Mutating an antibody against a MarR family regulator

The surface this antibody covers lies on a MarR family DNA-binding transcriptional regulator from Thalassospira. One part is helical, offering a tyrosine, a histidine and exposed backbone to the antibody's heavy chain (HC). The other is mostly strand and loop, rich in arginine and glutamate, and meets the light chain (LC).

Target sequence: MKSEKSEFDLHRFLPFLMHHASEKVSLGFRDIYRDRYRMTRSEWRVLATLGQYGALTATEIVTHTGLHKTKVSRAVFSIEQRRWLRRAQNENDRRVHRLELTSQGQSAFQSLCEAGVAYDKKVRDFLGDADFKRLSDLLTKLNDL

Starting antibody Fv: VH: QVQLQESGPGLVKPSETLSLTCTVSGFNIRYAHLHWVRQAPGKGLEWLGVIYLKEGTKYNTPFTSRLTISVDTSKNQFSLKLSSVTAADTAVYYCARQFQSYFDHWGQGTLVTVSS VL: EIVLTQSPDFQSVTPKEKVTITCRASQSVSTNLHWYQQKPDQSPKLLIKHASTLASGIPSRFSGSGSGTDFTLTINSLEAEDAATYYCQQNSGYSWTFGQGTKLEIK

Computed backbone of the complex, before any changes:
């Protein structure tokens, strides 16, 4: 009787596949915000978080992005130097500031959102509509693991 | 495609807990900021609170001792519990989805009456 | 808490007239002020985002302006379907707050 052992293969291991696919897809979009605005990935993630959710504290941004607080602090400083965000005092604690996009920051975010829609379409065209939808559904389902 | 729908009992007795559920579809609930807003009859809109990233919450100050917002991502639902209700808690209760700094989608609302 | 005060509370208006509604914030909200329309027995509907940008599908007779603390919603040629209550909203403070509302009725 033949007995086939299932061998571990790193390159077929789902966490490995997802990590590398995520990096590849993410690098394609990075070139857009890097070339357009000279933004780092951390700066883009902070900008996008403020654009998506409105005013947040630095702690809330850490929670949303999963970035280390030092990276968040550096990104916030850089975006603030561009005049793309402002600080507003939290009325419940004056030592805590809410960070929100300015008109310029909002405009930059919307410019990148338009690029993001176009980039998503490029990925969809590469995979085909049916496979893109199935992949999106499966990735969403994995969030419930 | 984005939909939010409130459900729950329309009548709650004073001093008991008001419980509502909002069922959502058309977006990933895990990454959404989801709010409860209420409107007493003939009155304006009053923000109650928000939940995000499953356990992140922020409540309007008058409600911090009585309000709990929670989410069940496997059911695409988030919920409101408001304890120790009085007649002042009679209102239409809305769930709403945040985009940026505004609410881009609202449920249809459900009236909750607090009465003996 | 950032208080939003609308004016007027109520206005009876004739079709085709220009209508102006104001919202004053107790502290600066920059341009992060938004307007909603609520018709009787309906949920609020987004009209204007970021002080002056029309929401999708909103007729061009609606416009918004302002920044900081003083904001205006304008309806340039009122139509009967515009009879509703209008709310401003902000989230720059700790709490999300709404103005008390402005009710428009058609004569």
């Amino acid at each position: 009787m033949k007995s086939e052992k299932s061998e571990f293969d790193l390159h077929r291991f789902l966490p490995f596949l997802m990590h590398h696919a995520s990096e590849k897809v993410s690098l394609g979009f990075r070139d857009i915000y890097r070339d357009r605005y000279r933004m780092t990935r951390s700066e883009w993630r902070v900008l996008a978080t403020l654009g998506q959710y409105g005013a947040l504290t630095a702690t809330e941004i850490v929670t949303h992005t999963g970035l280390h607080k030092t990276k968040v602090s550096r990104a916030v400083f850089s975006i603030e130097q561009r005049r793309w965000l402002r600080r507003a005092q939290n009325e419940n604690d004056r030592r805590v500031h809410r960070l929100e996009l300015t008109s310029q920051g909002q405009s930059a975010f919307q410019s990148l959102c338009e690029a993001g829609v176009a980039y998503d379409k490029k990925v969809r065209d590469f995979l085909g509509d049916a496979d893109f939808k199935r992949l999106s559904d499966l990735l969403t389902k994995l969030n419930d693991l | 495609q984005v939909q939010l729908q409130e459900s729950g009992p329309g009548l709650v007795k004073p001093s008991e807990t008001l419980s509502l559920t909002c069922t959502v579809s058309g977006f990933n609930i895990r990454y959404a900021h989801l709010h409860w807003v209420r409107q007493a009859p003939g009155k304006g809109l009053e923000w109650l609170g928000v939940i995000y990233l499953k356990e992140g919450t922020k409540y309007n100050t008058p409600f911090t001792s009585r309000l709990t917002i929670s989410v069940d991502t496997s059911k695409n639902q988030f919920s409101l519990k408001l304890s120790s209700v009085t007649a002042a808690d009679t209102a239409v209760y809305y769930c709403a989805r945040q985009f940026q700094s505004y609410f881009d989608h609202w449920g249809q609302g459900t009236l909750v009456t607090v009465s003996s | 808490e950032i208080v939003l005060t609308q004016s007027p509370d109520f206005q009876s208006v004739t079709p085709k007239e220009k209508v102006t509604i104001t919202c004053r914030a107790s502290q600066s909200v920059s341009t992060n002020l938004h307007w909603y329309q609520q018709k009787p027995d309906q949920s609020p509907k987004l009209l204007i985002k970021h002080a002056s940008t029309l929401a999708s599908g909103i007729p061009s007779r609606f416009s918004g302006s302002g920044s900081g603390t003083d904001f205006t919603l304008t309806i340039n040629s009122l139509e009967a379907e515009d009879a509703a209550t209008y709310y401003c909203q902000q989230n720059s403070g700790y709490s999300w707050t709404f103005g008390q509302g402005t009710k428009l009725e058609i004569k």

Residues are numbered sequentially along each chain, not by an antibody convention. Nothing here is measured: every structure and outcome comes from a model that predicts protein structures.

At the start, the HC loops gather around target G51 to G54, T63 and H64, and reach out to N143. The LC loops meet target R86, E91, R98 and E100, often through their own backbone. Each mutant is made from the running best and compared with it.

1. What does Q to Y at position 100 of the HC do? It is predicted to be harmful, so the starting design remains the running best. This CDR-H3 glutamine rests against target G51, and its backbone hydrogen bonds to the backbone of target Q52 and G54. With tyrosine, the model cannot place the antibody reliably. A bulky ring may be hard to fit where two backbones run so close.

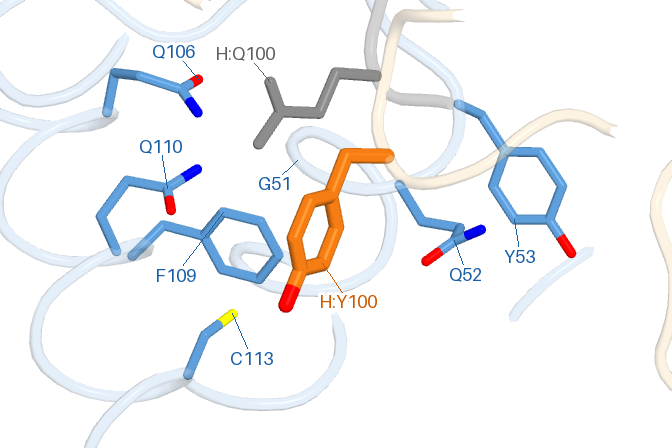
HC Q to Y at position 100 near target G51, Q52 and Y53, with the old side chain gray, the new one orange and target residues blue. Dashes in these pictures mark polar contacts in a single prediction; the text counts only contacts that most of the models share.

2. How does F to Y at position 99 of the HC fare? The mutant is predicted to bind more tightly and becomes the running best. The CDR-H3 phenylalanine lies against target Q52, whereas the tyrosine only grazes it. An added hydroxyl could suit these polar surroundings, but the contacts do not explain the gain.

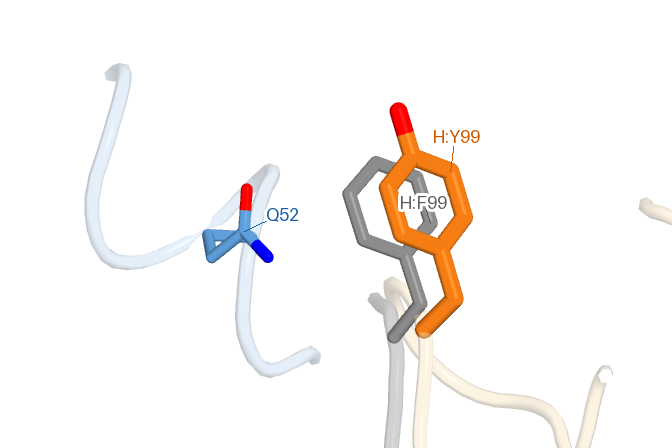
HC F to Y at position 99, beside target Q52.

3. What comes of K to Y at position 58 of the HC? It is expected to hurt, and the lysine stays. In the running best, this CDR-H2 residue sits near target R98, another positive charge. Tyrosine would remove that repulsion, yet it leaves the binding arrangement uncertain. The lysine forms a salt bridge with target E60 in the starting design, so its charge may be useful on balance.

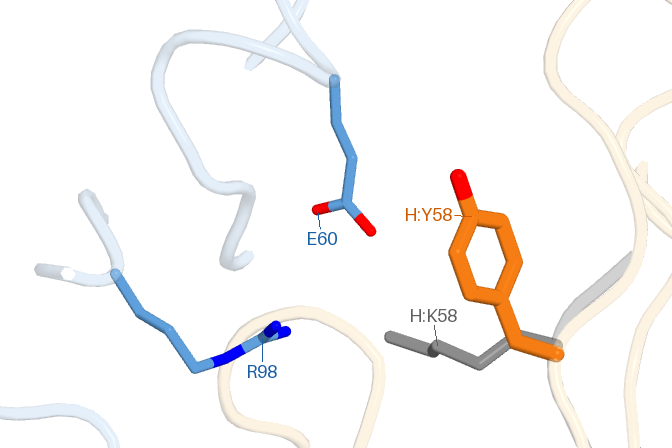
HC K to Y at position 58, overlaid on the earlier pose, with target E60 and R98.

4. Does Y to P at position 31 of the HC make a difference? This mutant is far less likely to bind, by the model, and is dropped. The CDR-H1 tyrosine hydrogen bonds to target N143 in the running best, while the proline version yields no dependable complex. Proline removes the aromatic ring and restricts the backbone, and either could unsettle the loop.

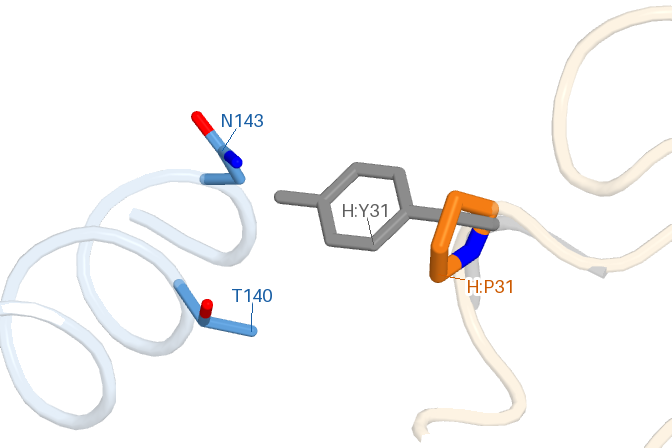
HC Y to P at position 31, overlaid on the earlier pose, with target T140 and N143.

5. What about L to Q at position 53 of the HC? The mutant is inferior by the score, so leucine is retained. From CDR-H2, the leucine leans on target H64. The glutamine mutant has no trustworthy placement from which to read contacts. A nonpolar side chain plausibly covers the histidine ring better than a flexible amide that favors water.

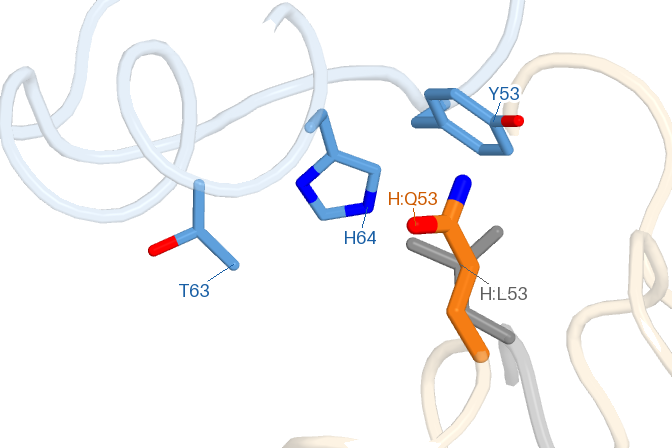
HC L to Q at position 53, with target Y53, T63 and H64.

6. How does the design respond to V to R at position 29 of the LC? It is predicted to bind more weakly, and the running best stands. The CDR-L1 valine only brushes target R86 and E100, and with arginine the model is unsure where the antibody sits. This position often points inward to support the loop, a job poorly suited to a long, charged side chain.

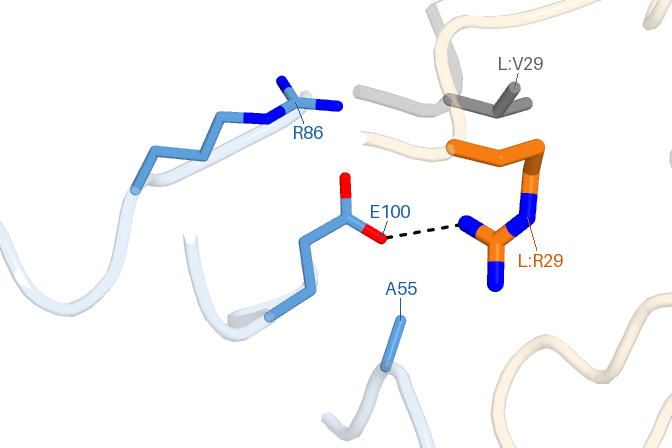
LC V to R at position 29, with target A55, R86 and E100.

7. What follows from N to K at position 28 of the HC? The mutation is predicted to be very harmful and is left behind. The CDR-H1 asparagine makes only glancing contact with target T140, yet lysine leaves no convincing pose. So light a contact does not explain so large a loss. The short amide may help shape the loop.

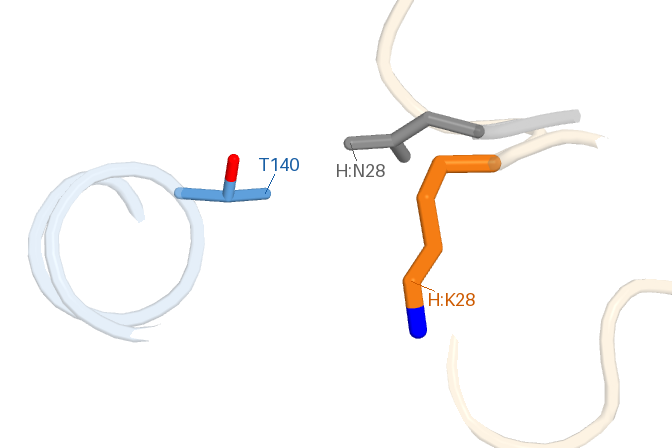
HC N to K at position 28, overlaid on the earlier pose, with target T140.

8. What does V to Y at position 29 of the LC bring? The mutant is far inferior by the score, and valine stays. The valine's faint contacts with target R86 and E100 give way to a complex the model cannot settle. Since both arginine and tyrosine lose here, size is a likelier shared problem than charge.

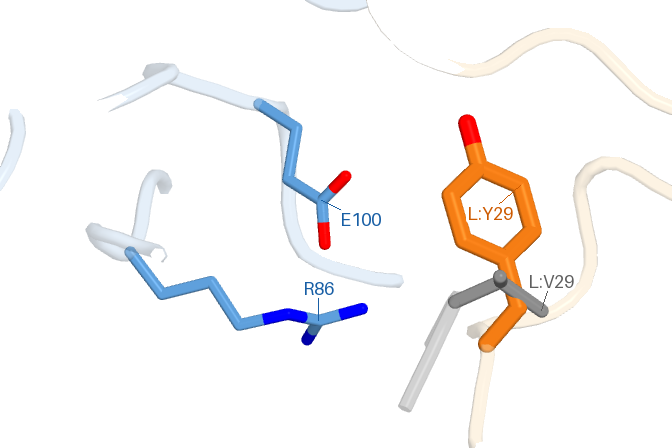
LC V to Y at position 29, with target R86 and E100.

9. Does S to G at position 30 of the LC matter? It is predicted to be harmless but brings no clear gain, so it is not carried forward. The CDR-L1 serine sits against target R86, while glycine skims both R86 and E100. The serine side chain seems to contribute little.

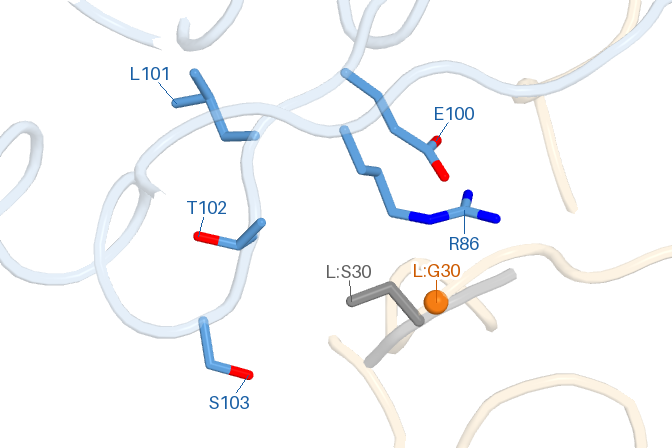
LC S to G at position 30, with target R86, E100 and S103.

10. What happens with Q to S at position 100 of the HC? The mutant is predicted to bind much more tightly and becomes the running best. Just before this mutation, the glutamine holds only a backbone-to-backbone hydrogen bond with target Q52. Serine keeps it, restores the matching bond with target G54, and uses its hydroxyl to reach the backbone of target G51. Elsewhere, HC Y99 settles against target Q52, LC H50 hydrogen bonds to target Q106, and the LC N91 backbone bonds to target R98. Together with the tyrosine result, this suggests that a small side chain lets CDR-H3 seat more closely.

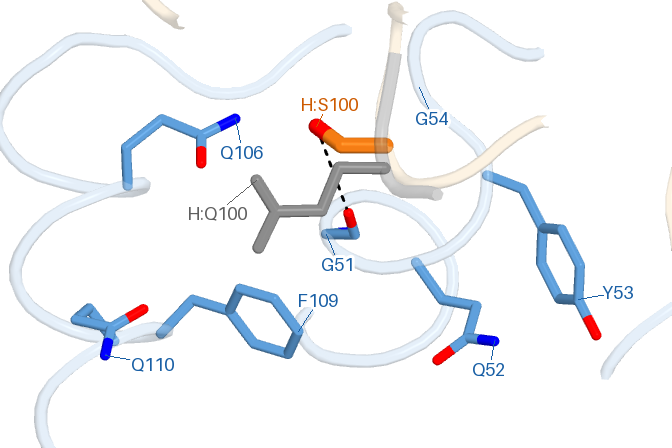
HC Q to S at position 100, with target G51, Q52, Y53 and G54.

11. How do Y to T at position 31 and Q to W at position 98, both in the HC, work together? The pair is expected to hurt badly, and neither is kept. Both original residues hydrogen bond to target Y53: HC Y31 through its own backbone, and HC Q98, in CDR-H3, through its side chain to the target's backbone. The mutant cannot be positioned with confidence. Tryptophan may crowd the site, or CDR-H1 may miss its ring, but the effects cannot be separated.

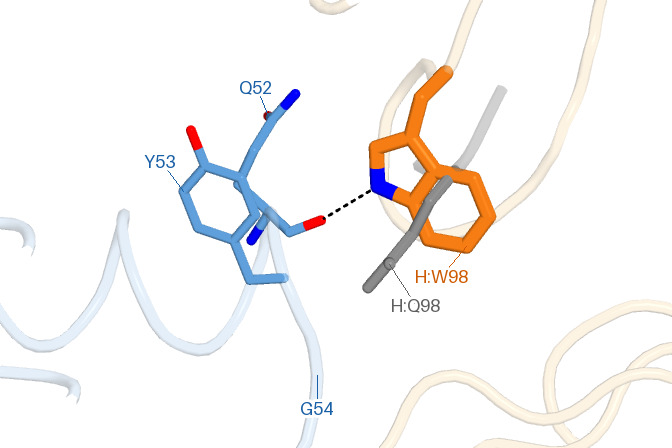
HC Q to W at position 98, with target Q52, Y53 and G54.

12. What is the effect of N to D at position 28 of the HC together with N to D at position 91 of the LC? The mutant is predicted to bind far more weakly, leaving the running best unchanged. HC N28 lightly touches target T140, and the backbone of LC N91, in CDR-L3, hydrogen bonds to target R98. No reliable complex emerges with the aspartates. Each keeps asparagine's shape but adds a negative charge and loses a hydrogen bond donor, which could be costly at either site.

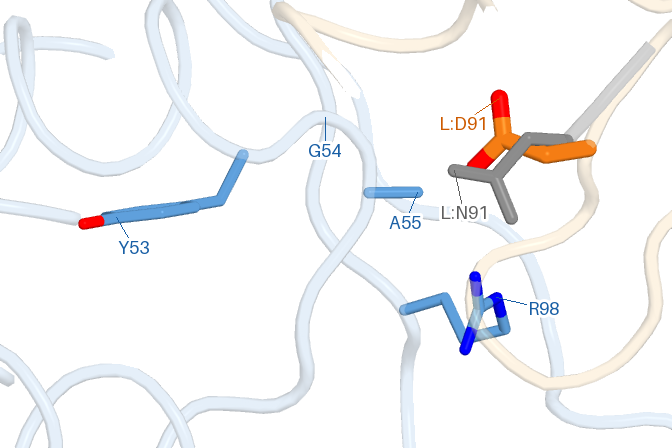
LC N to D at position 91, overlaid on the earlier pose, with target Y53, G54, A55 and R98.

13. Where do R to H at position 30 and Y to F at position 31, both in the HC, lead? The pair is predicted to be helpful, and both join the running best. In CDR-H1, the arginine's salt bridge with target D144 gives way to a histidine that hydrogen bonds to D144 and rests on target N143. Phenylalanine preserves the backbone hydrogen bond to target Y53, which needs no hydroxyl on the binder's ring. HC T73, in the framework, also gains a hydrogen bond to target D144. The fit against this helix may be closer, though neither mutation can take the credit alone.

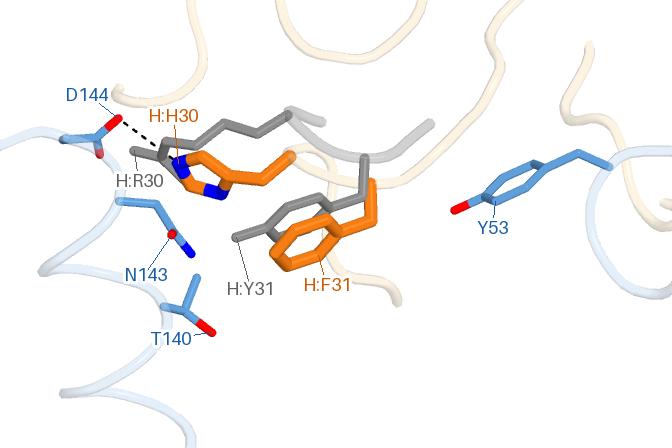
HC R to H at position 30 and Y to F at position 31, with target Y53, T140, N143 and D144.

14. What does E to L at position 55 of the HC change? The mutant is about level by the score and is not adopted. The CDR-H2 glutamate has no lasting contact with the target, whereas leucine lies against target E60, T63 and H64. However, HC H33 loses its packing against target H64, and HC L53 comes away from target T63 and H64. The new contacts appear simply to replace old ones.

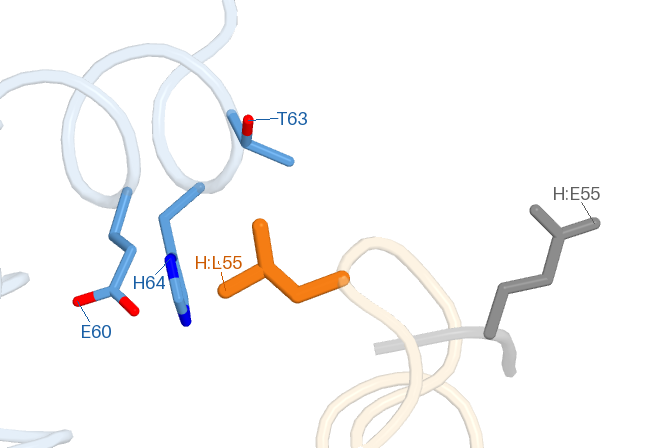
HC E to L at position 55, with the old binder overlaid on the new pose, near target E60, T63 and H64.

15. How does H to Y at position 33 of the HC turn out? The mutant is less likely to bind, by the model, so histidine remains. Either CDR-H1 residue packs against target Y53 and H64 and hydrogen bonds to H64. With tyrosine, HC Y52 gains a hydrogen bond to target H64, HC E55 meets target E60, and LC N91 adds a hydrogen bond to target R98. In exchange, HC N28 loses the hydrogen bond it now makes to target T140, and HC L53 parts from target T63 and H64. The larger ring may displace neighbors worth more than the gains.

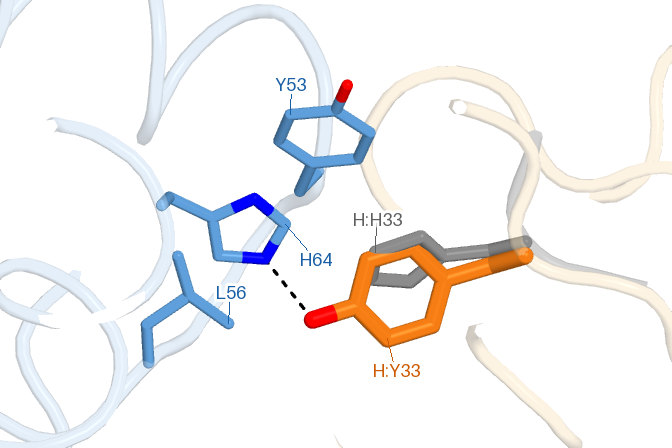
HC H to Y at position 33, with target Y53, L56 and H64.

16. What results from S to R at position 92 of the LC? It is expected to hurt and is set aside. This CDR-L3 serine hydrogen bonds to target E100 through its side chain and to target R98 through its backbone. Arginine instead forms a salt bridge with E100, but brings its charge close to target R86. Also lost are the HC N28 bond to target T140, the packing of HC H33 against target H64, and the LC E1 backbone bond to target E91. The salt bridge probably does not repay the repulsion and disturbance.

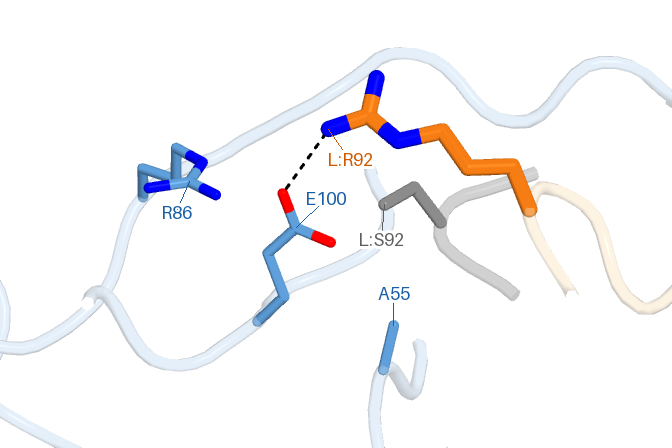
LC S to R at position 92, with target A55, R86 and E100.

The overall best is mutant 13, which carries four HC mutations: R to H at position 30, Y to F at position 31, F to Y at position 99 and Q to S at position 100. It is predicted to bind much more tightly than the starting design, and its interface is modelled with confidence.

Final sequence: VH: QVQLQESGPGLVKPSETLSLTCTVSGFNIHFAHLHWVRQAPGKGLEWLGVIYLKEGTKYNTPFTSRLTISVDTSKNQFSLKLSSVTAADTAVYYCARQYSSYFDHWGQGTLVTVSS VL: EIVLTQSPDFQSVTPKEKVTITCRASQSVSTNLHWYQQKPDQSPKLLIKHASTLASGIPSRFSGSGSGTDFTLTINSLEAEDAATYYCQQNSGYSWTFGQGTKLEIK

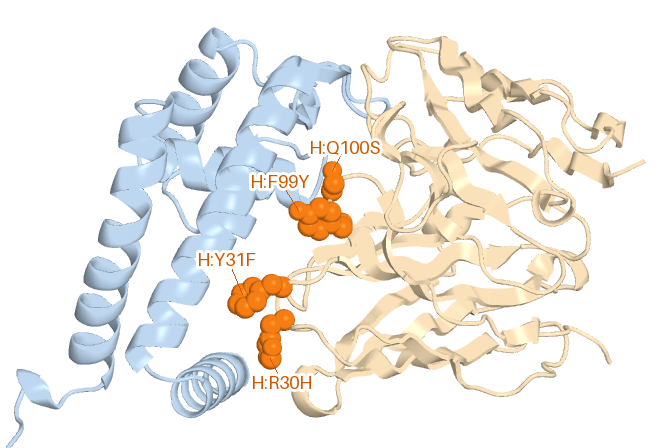
The whole final complex, with the target pale blue, the binder pale orange and the side chains that differ from the start as orange spheres.

For this target, the predictions favor a close fit to the backbone around target Q52 to G54. The clearest preference is for a small, polar serine at HC 100. Beside it, tyrosine is favored over phenylalanine at HC 99, and the amide of HC Q98 bonds to the backbone of target Y53. Target H64 is covered by HC H33, Y52 and L53, with the compact ring preferred at 33 and the nonpolar side chain at 53. Along target T140 to D144, the favored arrangement uses hydrogen-bonding side chains at HC 28 and 30, next to an aromatic residue at HC 31. HC K54 and K58 add salt bridges to target D144 and E60, respectively.

On the LC, the predictions favor preserving the backbone bonds from positions 91 to 93 to target R98, short polar side chains at 32 and 92 for target E100, and a compact valine at 29. They argue against bulk at HC 100 or LC 29, proline at HC 31, lysine at HC 28, tyrosine at HC 58 and arginine at LC 92, near target R86. They also give no reward here for new contacts that come at the expense of the existing packing around target H64.